Interviewer: The target is a Sigma-70 family RNA polymerase sigma factor from Lachnospiraceae.

Target sequence: MGNNKEIQRQQYNRTVTMLKQYRDAQFFIQHTTDEESRQRTEAAVQHITAALEEIQRRRQQAEREEEYTALHMYYMQGYTYEQIEKELNTGKDTPRRWITAAVKELAVMVYGIE

Starting minibinder: NSLPPPEELDEFFENFGRNLFELFFNIASSASEEEVEELFEDPDFRRAIRSVRESLSPDELPEDRQDVYRELVEELEEREEEEEED

Designer: All structures and binding effects here are model predictions, so experiments might show otherwise.

Interviewer: The first mutant swaps three binder residues: L3N, P4L and F13Q. What do the originals touch?

Designer: Loop residue L3 rests on target H47, P4 grazes A43 and H47, and F13, in helix 1, nestles among target M18, Q21, A44 and I48. Computed binding goes down. L4 meets H47, but N3 loses it. Q13 keeps M18 and hydrogen-bonds to target Y111 and the R14 backbone, while binder P6 and D10 lose Y111. Lost hydrophobic packing may be responsible, though no swap is isolated.

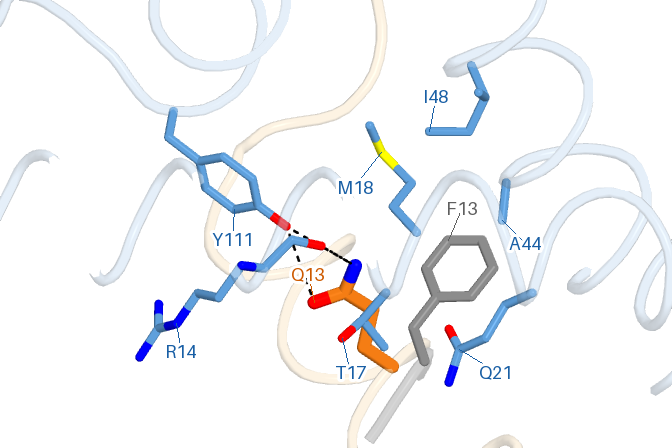
F13Q near target M18, Q21 and Y111, with the old side chain gray, the new one orange and target residues blue. The close-ups each come from a single predicted structure, whose polar contacts are dashed; the text follows the consensus of the predictions, so the two can differ.

Interviewer: How about L23W, D44M and A48E?

Designer: L23, in helix 1, lies against target F27, F28, H31 and T32. In helix 3, D44 forms a salt bridge with target R23, and A48 touches F27. This mutant underperforms badly in silico. W23 keeps the same partners, but M44 trades the bridge for F27, and E48 sits beside negatively charged target D24. Both charge changes plausibly hurt.

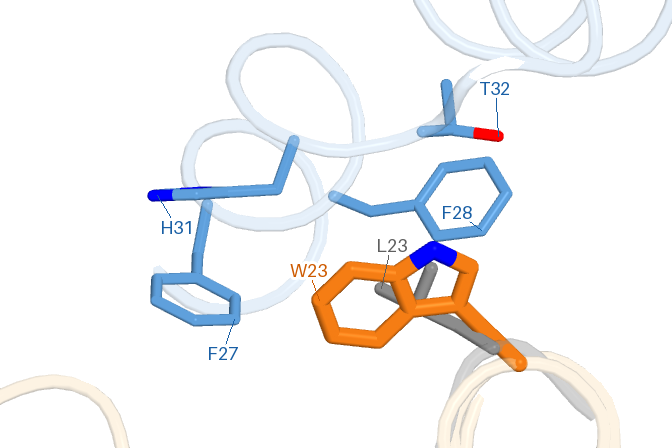
L23W beside target F27, F28, H31 and T32.

Interviewer: And L23I alone, against that same patch?

Designer: Computed binding falls sharply. Isoleucine retains target F28, H31 and T32 but loses F27, while binder N19 gains F28. Branching closer to the backbone probably gives it the wrong shape to span the patch.

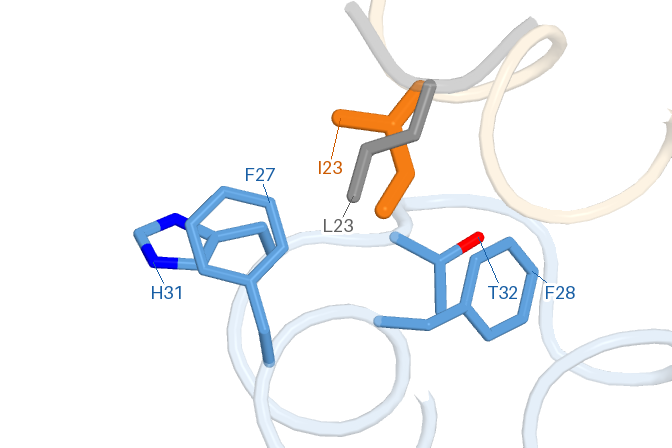
L23I with target F27, F28, H31 and T32.

Interviewer: What happens with L9F, F12M and L20E?

Designer: All sit in helix 1. L9 contacts target M18, A44 and H47, F12 covers target T41 and A44, and L20 meets target D24 and F28. Computed binding goes far down. The binder cannot be placed reliably, so its new contacts are unknown. Glutamate near D24 could be repelled, but that is conjecture.

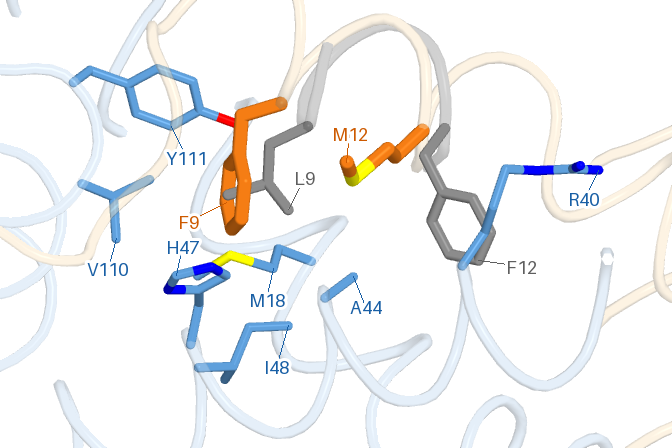
L9F and F12M with target M18, R40, A44 and H47.

Interviewer: Suppose the only swap is L20I, where leucine meets target D24 and F28.

Designer: It underperforms by a wide margin in silico. I20 keeps both partners, and binder F16 adds target T41, so the contacts don't explain it. Isoleucine's lower preference for helices might contribute.

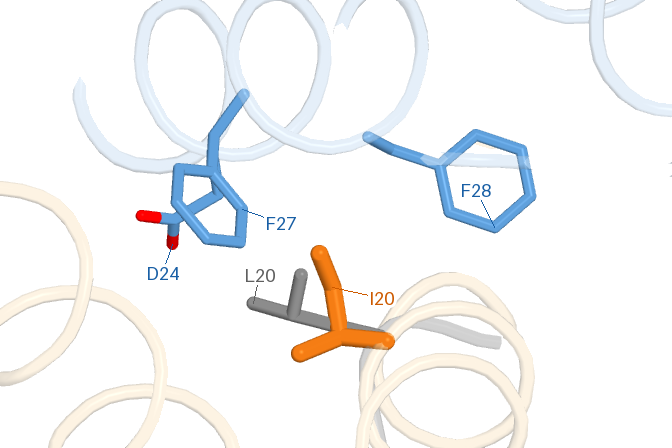
L20I next to target D24, F27 and F28.

Interviewer: What does F13M do, replacing the ring among target M18, Q21, A44 and I48?

Designer: It sends computed binding steeply down. Methionine touches only target T17 and M18. Elsewhere, binder D10 stops packing against target Y111, and binder L20 leaves D24. The flexible chain apparently cannot fill the space as the ring does.

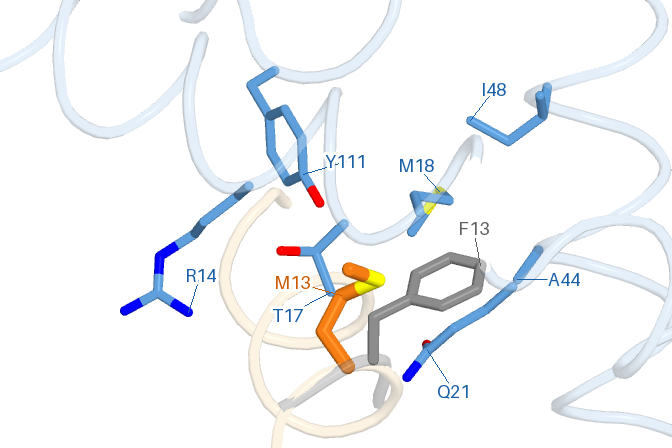
F13M amid target T17, M18, Q21, A44 and I48.

Interviewer: Next, L3T, F45M and A48T?

Designer: L3 leans on target H47, while F45 and A48, in helix 3, touch target F27. The mutant underperforms in silico. Those contacts survive, T48 adds target D24, and binder F12, N19 and D44 gain packing too. The contacts leave the decline unexplained, and touching more need not mean fitting better.

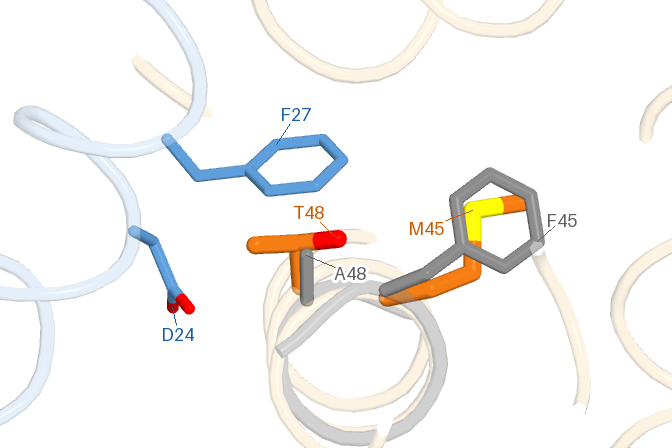
A48T and F45M near target D24 and F27.

Interviewer: What if L3T comes with D10H and L23H?

Designer: Besides those two leucines, that replaces helix 1's D10, which forms a salt bridge with target R14 and a hydrogen bond with Y111. There is a large drop in computed binding. T3 keeps target H47. H10 hydrogen-bonds to R14 and loses the Y111 bond, while binder E7 takes up a bridge to R14. H23 loses target F27, as isoleucine did, which may be part of the cost.

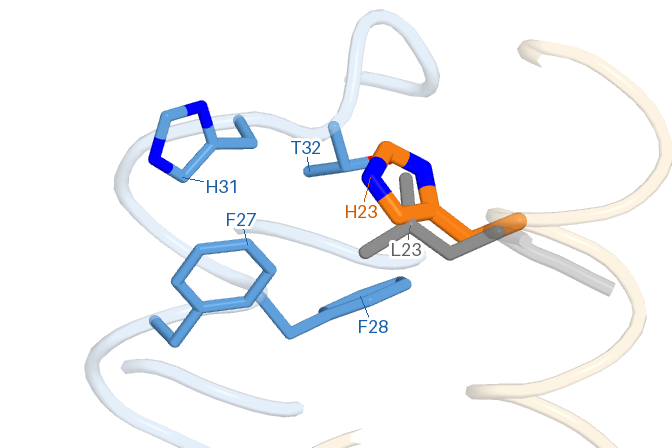
L23H facing target F27, F28, H31 and T32.

Interviewer: How do F13L, L23F and F45K fare?

Designer: F13 occupies the site around target M18, and L23 and F45 share target F27. In silico, the mutant greatly underperforms the incumbent, still the starting design. L13 reaches only target R14 and M18. F23 keeps its neighbours, and K45 stays on F27. Losing either original ring could matter, especially with a charge now beside F27.

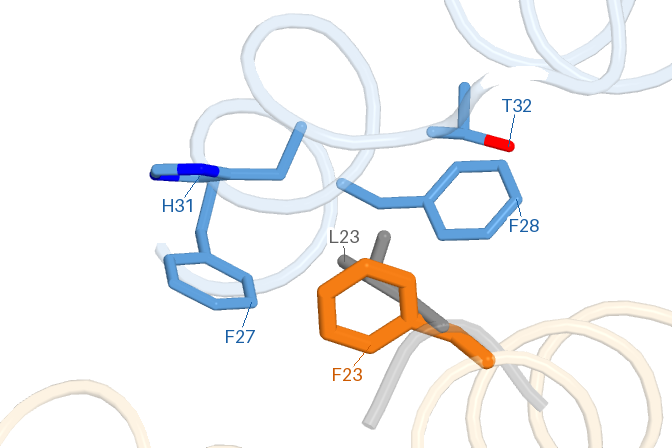
L23F against target F27, F28, H31 and T32.

Interviewer: And F13Y, N19K and L20V?

Designer: Along helix 1, F13 fills its usual site, N19 just brushes target F28, and L20 rests on target D24 and F28. Computed binding plunges, and no dependable bound arrangement emerges. Tyrosine's hydroxyl may be hard to bury, or valine may be too short, but the effects cannot be separated.

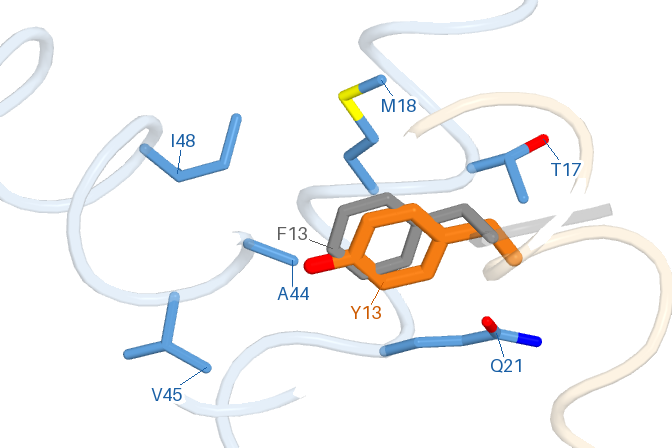
F13Y with target M18, Q21, A44, V45 and I48.

Interviewer: What about E14D?

Designer: Binder E14, in helix 1, hardly reaches target R14. With the swap, computed binding goes up, making this the incumbent. D14 forms a salt bridge with R14, and binder D10 adds packing there, although binder L20 loses target D24. The shorter side chain probably positions the same charge better.

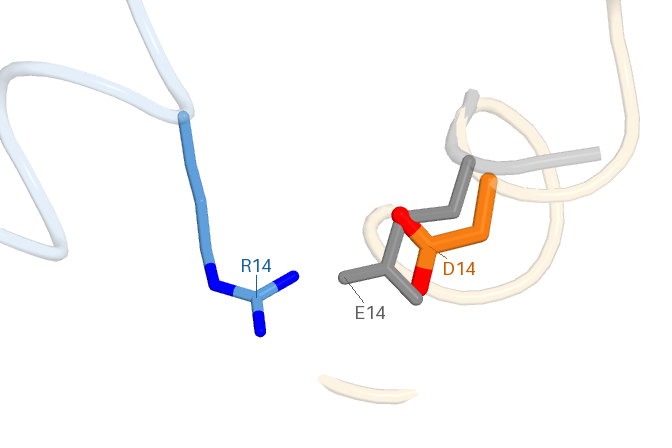
E14D beside target R14.

Interviewer: With D14 carried forward, what does N19T do where asparagine skims target F28?

Designer: Computed binding is essentially level, so the incumbent stays. T19 settles onto F28, and binder L20 regains target D24, but these additions seem to bring little net benefit.

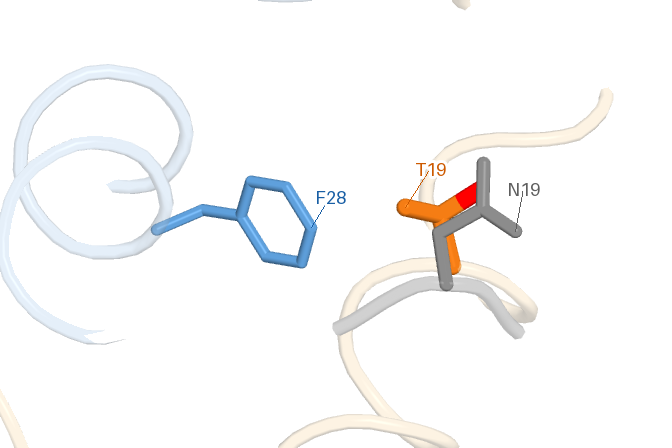
N19T beside target F28.

Interviewer: Then P4L, F24Y and A48Y?

Designer: In the incumbent, P4 rests on target H47, while helix 1's F24 and helix 3's A48 touch target F27. The mutant underperforms heavily in silico. L4 reaches target A43 and A44, and its backbone hydrogen-bonds to H47. Y48 keeps F27, but Y24 has no lasting contact. The tyrosines may crowd the space around F27.

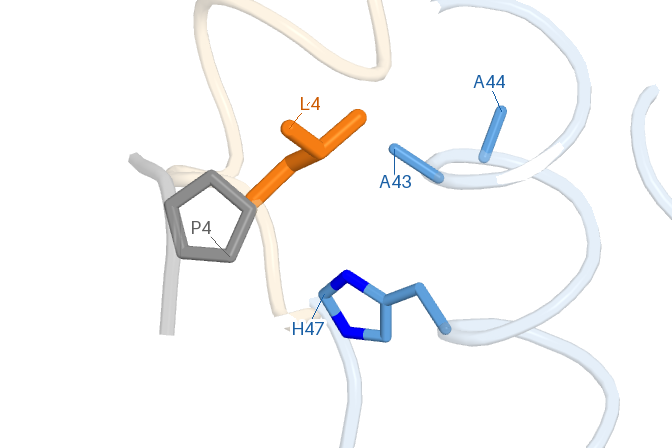
P4L near target A43, A44 and H47.

Interviewer: What comes of F13V by itself?

Designer: The incumbent's F13 touches target M18, Q21 and A44. Valine takes computed binding down. It contacts target R14, T17 and M18, and seems too short to reach A44. The penalty is milder than methionine's, though on a different background, so size alone may not explain it.

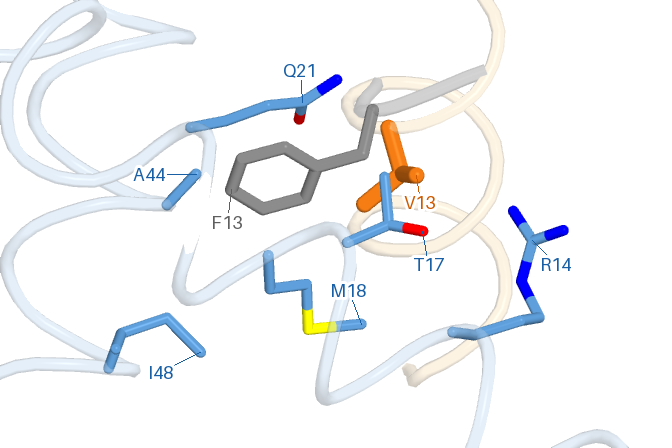
F13V among target R14, T17, M18, Q21 and A44.

Interviewer: How does the combination of P4L, E8D and N19T do?

Designer: P4 sits on target H47, E8 has no stable target partner, and N19 grazes target F28. This mutant outperforms in silico and becomes the incumbent. L4 shifts to target A43, T19 lies against F28, binder L20 recovers target D24, and D8 stays out of contact. N19T alone was neutral, suggesting that the other swaps or the combination matter, but none earns individual credit.

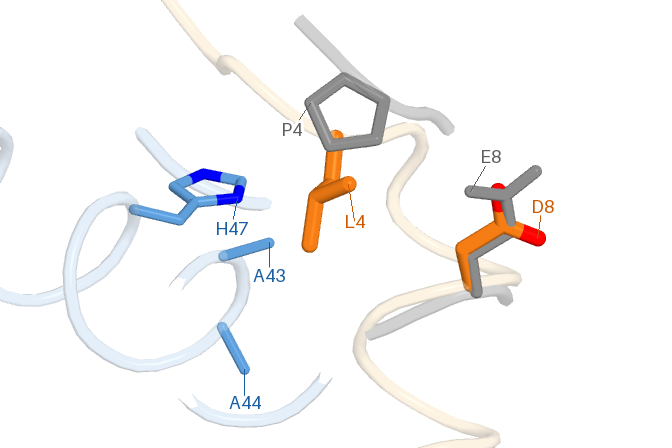
P4L and E8D with target A43, A44 and H47.

Interviewer: On that background, what about F13V, F40A and R47H?

Designer: F13 contacts target M18, Q21, A44 and I48, while F40, in helix 2, has no steady partner on the target. Helix 3's R47 forms a salt bridge with target D24 and, despite their like charges, lies against target R23 and bonds to its backbone. Computed binding goes down a long way. V13 loses A44 and I48, and H47 trades the bridge for a hydrogen bond. Both plausibly cost something, and F40A might loosen the binder's fold.

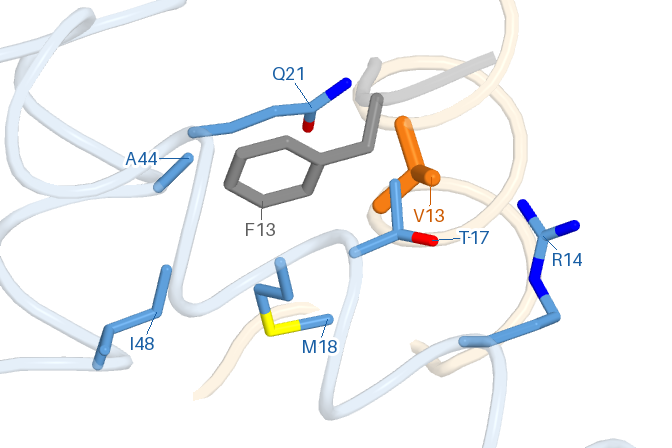
F13V with target T17, M18, Q21, A44 and I48.

Interviewer: Which design is best overall?

Designer: The one carrying P4L, E8D, E14D and N19T, which outperforms the start in silico.

Its sequence: NSLLPPEDLDEFFDNFGRTLFELFFNIASSASEEEVEELFEDPDFRRAIRSVRESLSPDELPEDRQDVYRELVEELEEREEEEEED

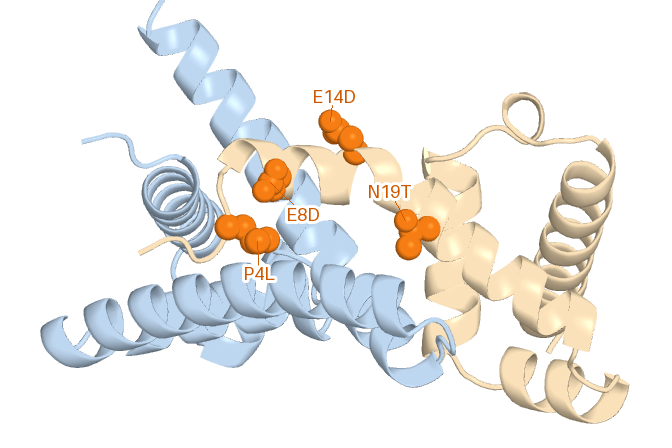
The final complex, with the target pale blue, the binder pale orange and side chains that differ from the start as orange spheres.

Interviewer: So what does this target want from a binder?

Designer: The predictions favor a precisely shaped hydrophobic face on helix 1. Keep phenylalanine at binder position 13, against target M18, Q21, A44 and I48, and leucines at 20 and 23, by target F28 and F27. Single swaps support all three choices. Binder L9, F12 and F16 extend that face, while F24, F45 and the small A48 surround target F27, though their separate contributions are untested.

Around this core, the predictions favor complementary charges: binder aspartates at 10 and 14 for target R14, aspartate at 44 for target R23, and arginine at 47 for target D24. Only D14 has support from a lone swap, and L4, D8 and T19 are favored as a set.

They argue against replacing the ring at 13 or putting isoleucine at 20 or 23. More tentatively, they disfavor acids near target D24 and bulkier or charged replacements around target F27.